Interviewer: The target is small ribosomal subunit protein uS9, from Pseudomonadota.

Target sequence: MSSKTENKSEQNNANLEADAPKLDKAGRAYATGRRKNSICRLWLKRGKGEFTINGKPLREYVKRQVLEIDALKPFVLTNTMGGFDVMCTVVGGGLSGQAGAIRHALSRALCNFDPANRTVLKREGLLTRDSRAVERKKMGKKKARKSFQFSKR

Starting minibinder: QPMDFVAYLKAFIAEIKGRSPEYRIRAARRIIAELEGYAGKEDPEEREERLAAISLLREVIRVAQQ

Designer: All structures and binding effects discussed here are computed predictions, not measurements.

Interviewer: What does E59W, in the binder's third helix, do?

Designer: It is predicted to be harmless, with no gain, so the baseline stays. The glutamate only grazes the target, whereas tryptophan lies against target K73, L77, E124 and L126 and hydrogen-bonds to E124. However, the binder shifts and its K10 loses a salt bridge to target E68, so gains and losses may cancel.

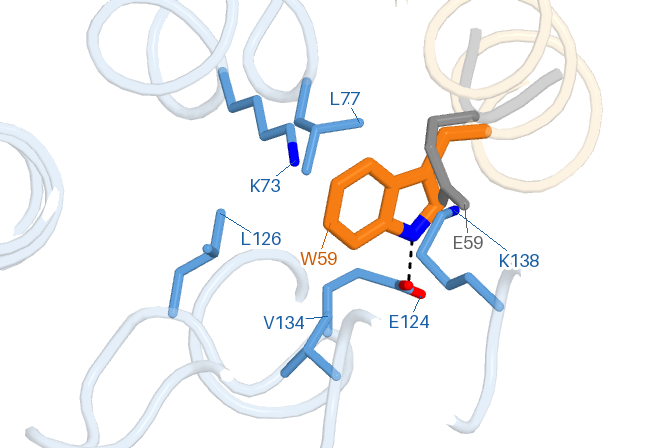
E59W near target K73, L77, E124 and L126, with the old side chain gray, the new one orange and target residues blue. Throughout, dashed lines are the polar contacts of just the one model drawn; the text counts only contacts that most of the models share.

Interviewer: What about E48R with L56Y, on the same helix?

Designer: That pair is predicted to be very harmful. Binder E48 had a salt bridge to target R64, and binder L56 rested against target I69 and V76; now no reliable binding arrangement emerges. Arginine may repel R64 and tyrosine may crowd the hydrophobic patch, but this round cannot separate them.

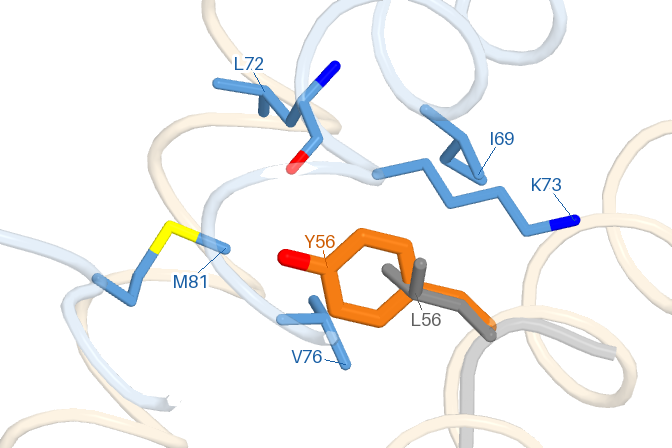
L56Y overlaid on the earlier pose, near target I69, L72, K73 and V76.

Interviewer: And V6A, in the binder's first helix?

Designer: It is predicted to bind worse. Alanine keeps valine's backbone hydrogen bond to target Q65 and still touches Q65, E68 and I69, but probably fills the space less well. Contacts also rearrange elsewhere, with binder K17 losing its backbone hydrogen bond to target N79.

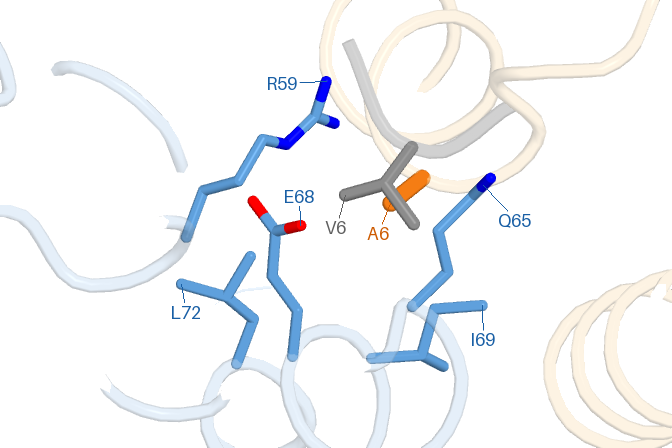
V6A beside target Q65, E68 and I69.

Interviewer: Suppose that helix takes V6E and K10M together.

Designer: The variant is predicted to bind far worse, and it cannot be placed with confidence. Methionine cannot keep lysine's salt bridge to target E68, while glutamate brings a negative charge to where valine touched that same acidic residue. Either could be responsible.

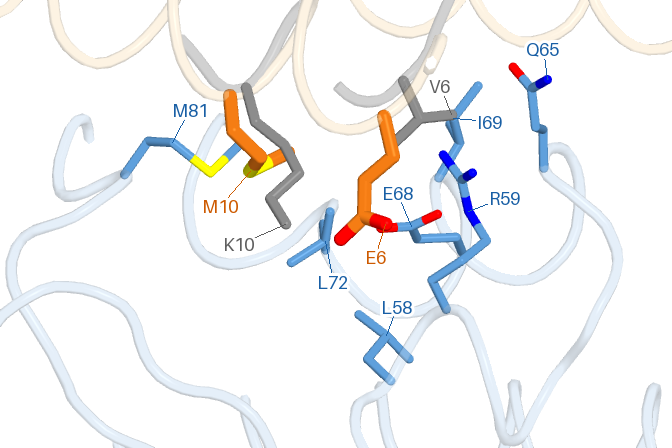
V6E and K10M overlaid on the earlier pose, near target Q65, E68, I69 and L72.

Interviewer: How about D4W in the binder's opening loop, with I13Y in its first helix?

Designer: Together they are predicted to be very harmful, leaving no dependable complex. Tryptophan gives up the aspartate's salt bridge to target R59, and tyrosine may be too large where isoleucine met target M81. Their shares of the damage are unknown.

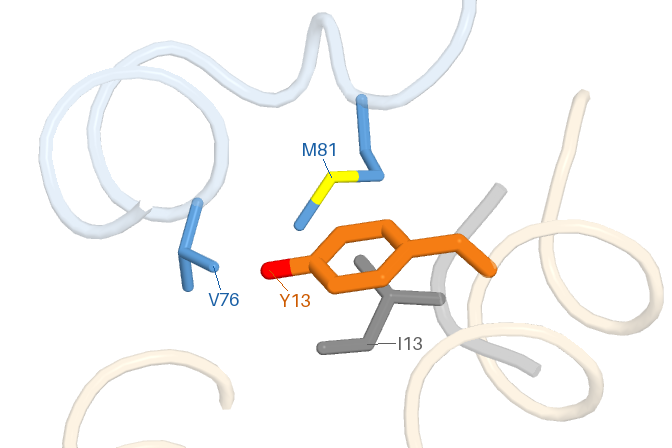
I13Y overlaid on the earlier pose, near target V76 and M81.

Interviewer: What happens with F5Y, in the first helix?

Designer: It is predicted to bind far better and becomes the baseline. Both residues make a backbone hydrogen bond to target Q65, so the local contacts don't explain the gain. Elsewhere, binder L9, K10 and I13 now reach target I69, M81 and V76 respectively, while K10 leaves target E68 and L72, and binder V6 leaves I69. The helix may sit better on the hydrophobic surface.

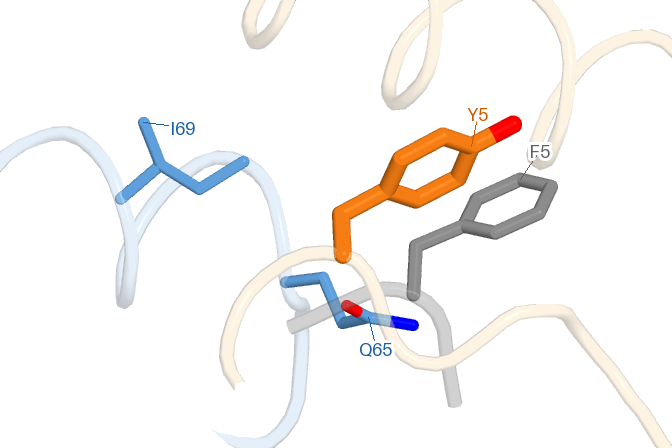
F5Y beside target Q65 and I69.

Interviewer: From there, what do the neighboring swaps Y5M and V6Y do?

Designer: They are predicted to be very harmful, with no credible fit to the target. Binder position 5, beside target Q65, loses its aromatic ring, while position 6 gains a bulky one where valine touched target E68. Either might unseat the helix.

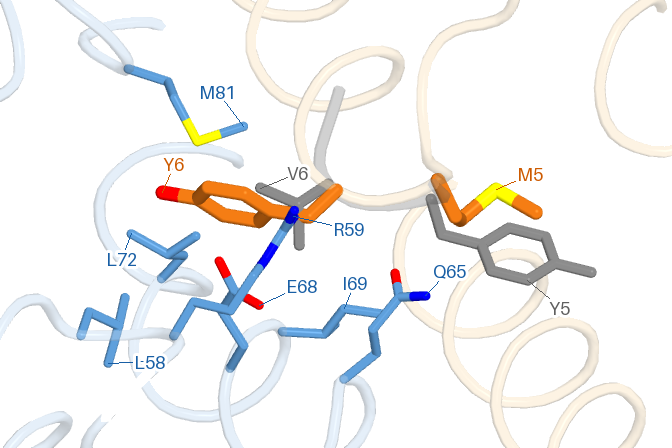
V6Y and Y5M overlaid on the earlier pose, near target Q65, E68 and I69.

Interviewer: And Y5E with E48D?

Designer: That variant is predicted to bind worse. Binder position 5 loses its backbone hydrogen bond and only brushes target Q65. The shorter acid at binder position 48 loses the salt bridge to target R64 and scarcely reaches V66. The binder also shifts, and neither swap can be blamed alone.

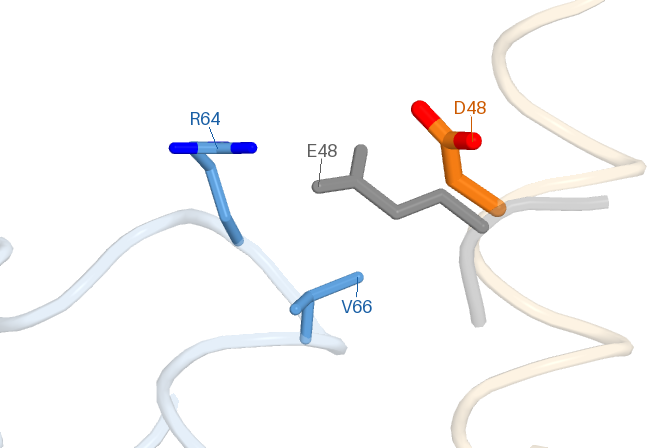
E48D beside target R64 and V66.

Interviewer: What if V6E and L56Y are combined?

Designer: The combination is predicted to be very harmful, and its placement is uncertain. In the baseline, binder V6 touches target E68, and binder L56 nestles among target K73, V76 and L77. Charge repulsion and crowding are again plausible, though neither swap appears on its own.

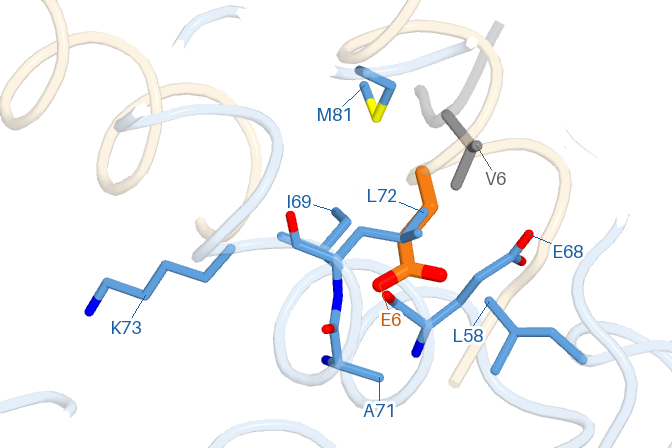
V6E overlaid on the earlier pose, near target E68, I69 and L72.

Interviewer: How does the round with Y5F and L56R go?

Designer: This design is predicted to bind far worse, with no trustworthy complex. Restoring phenylalanine undoes the earlier gain, but the starting design had it and still docked. That points to arginine as an added problem, probably because it puts a charge against target V76 and L77, near positive K73.

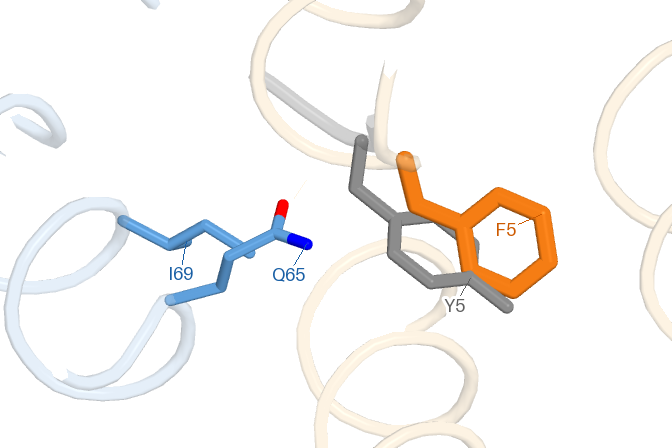
Y5F overlaid on the earlier pose, near target Q65 and I69.

Interviewer: What about E59Q, in the third helix?

Designer: It is predicted to be helpful and is carried forward. The glutamate had a salt bridge to target K73 but sat close to the negative target E124. Neutral glutamine gives up that bridge, hydrogen-bonds to E124 and touches target L77. Trading repulsion for a hydrogen bond seems worthwhile. Tryptophan made that bond too, but on an earlier baseline and with a shift of the binder.

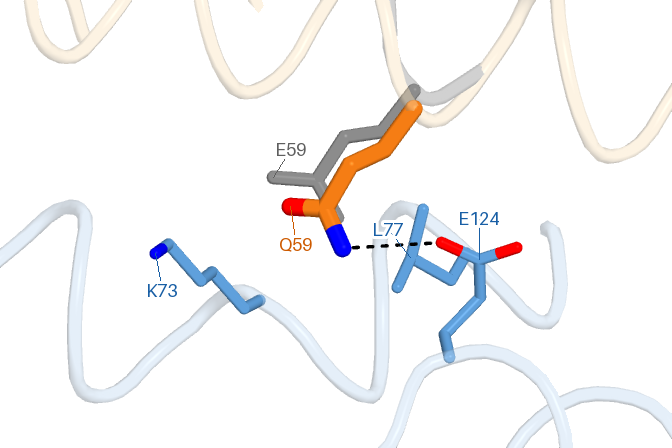
E59Q among target K73, L77 and E124.

Interviewer: And K10R in the first helix, with E49D in the third?

Designer: The pair is predicted to bind better, and both join the baseline. Arginine touches target M81 just as lysine did. The glutamate lay against target Q65 and V66; aspartate keeps the Q65 contact, hydrogen-bonds to the V66 backbone and forms a salt bridge with target R64. Binder E45 and A52 also gain contacts with target R64 and I69 respectively. The visible changes center on the third helix, but the credit belongs to the pair.

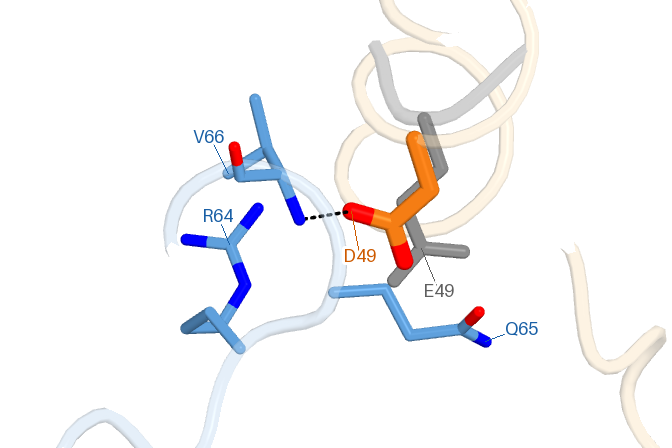
E49D beside target R64, Q65 and V66.

Interviewer: What does L56K do?

Designer: It is predicted to be very harmful, and no convincing binding arrangement remains. This single swap isolates the position. Leucine fits among target K73, V76 and L77, where lysine would probably bury a positive charge beside another, consistent with the arginine result.

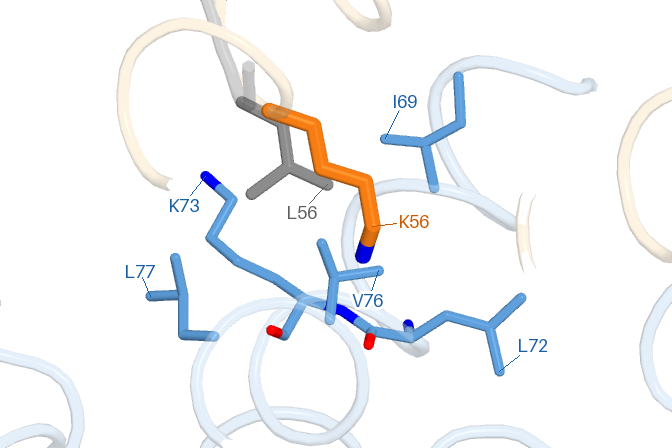
L56K overlaid on the earlier pose, near target K73, V76 and L77.

Interviewer: How about M3A in the opening loop, with D49N?

Designer: They are predicted to be harmless but bring no gain, so neither is kept. Alanine preserves the backbone hydrogen bond to target Q65. Asparagine loses the salt bridge to target R64 while retaining the Q65 contact and the bond to the V66 backbone. This suggests that fit matters more than charge at binder position 49.

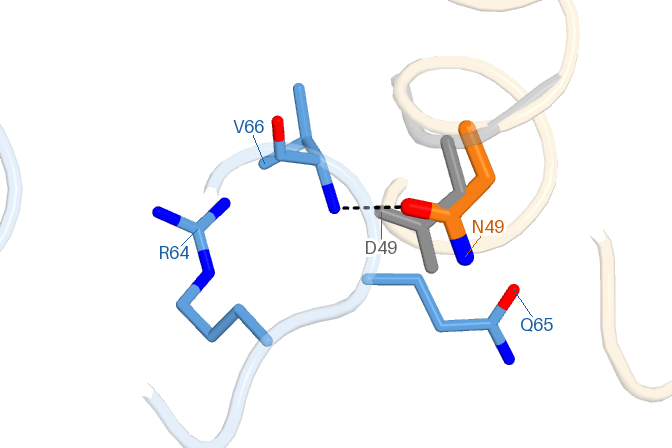
D49N beside target R64, Q65 and V66.

Interviewer: And E45K with E48L, both in the third helix?

Designer: The variant is predicted to bind about equally well, and the baseline stays. Both glutamates had salt bridges to target R64. Lysine makes no lasting contact, and leucine only skims target R64 and V66. The contacts don't explain this tolerance, though binder D49 may be enough to partner R64.

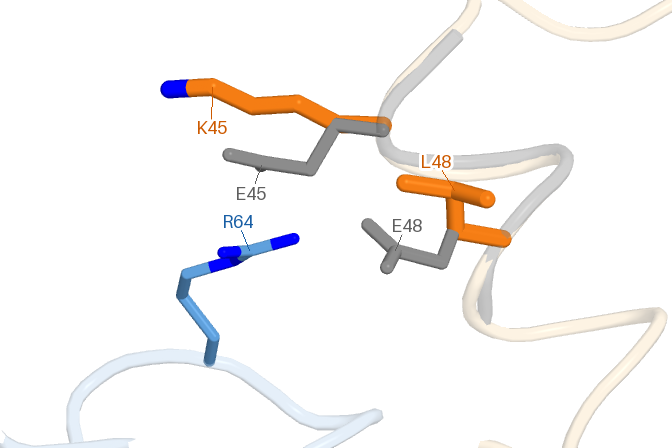
E48L and E45K near target R64, with the old binder overlaid on the new pose.

Interviewer: What about M3P in the loop, with I13S in the first helix?

Designer: Together they are predicted to be helpful, and both are kept. Proline retains the backbone hydrogen bond to target Q65; binder Y5 now also leans against Q65, while binder V6 loses its backbone bond there. Isoleucine touched target V76, N79 and M81, whereas serine reaches only M81. Proline may stiffen the loop, but the contacts don't clearly explain the gain, and neither swap is isolated.

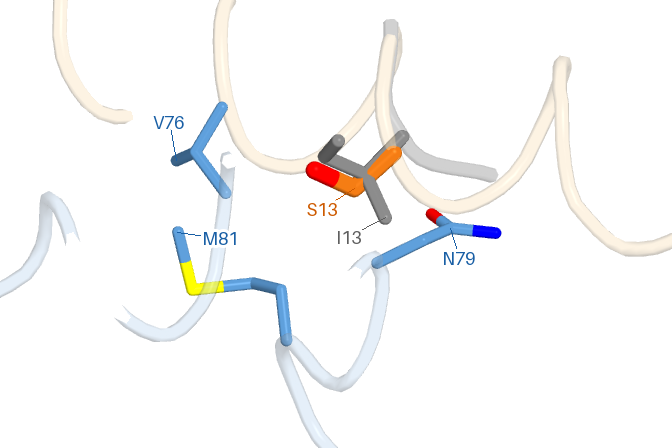
I13S near target V76, N79 and M81.

Interviewer: Which design comes out best overall?

Designer: The one carrying M3P, F5Y, K10R, I13S, E49D and E59Q. It is predicted to bind far better than the start, with a confidently modelled interface.

Its sequence: QPPDYVAYLRAFSAEIKGRSPEYRIRAARRIIAELEGYAGKEDPEEREDRLAAISLLRQVIRVAQQ

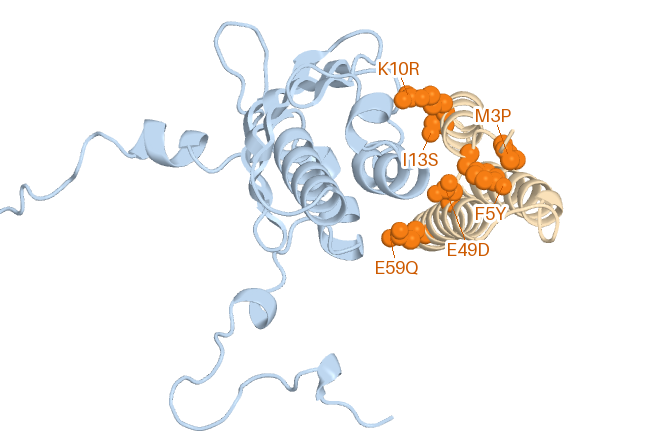
The whole final complex, with the target pale blue, the binder pale orange and side chains that differ from the start as orange spheres.

Interviewer: So what does this target want from a binder?

Designer: The predictions favor a hydrophobic center, with binder L56 against target K73, V76 and L77, and binder L9 and A52 against target I69. Near target Q65 and E68, they favor tyrosine at binder position 5 and valine at 6. At binder position 59, they prefer glutamine, a neutral hydrogen-bonding partner for target E124.

Binder position 49 appears to suit a short polar side chain that reaches the backbone of target V66. Acids at binder positions 45, 48 and 49 surround target R64, though not all seem necessary at once. Binder P3, R10 and S13 are supported only as members of pairs.

The predictions argue most clearly against a positive charge at binder position 56, and also against shrinking position 6 to alanine. Paired swaps suggest avoiding tyrosine at 56, an acid or a large ring at 6, and nonaromatic replacements at 5.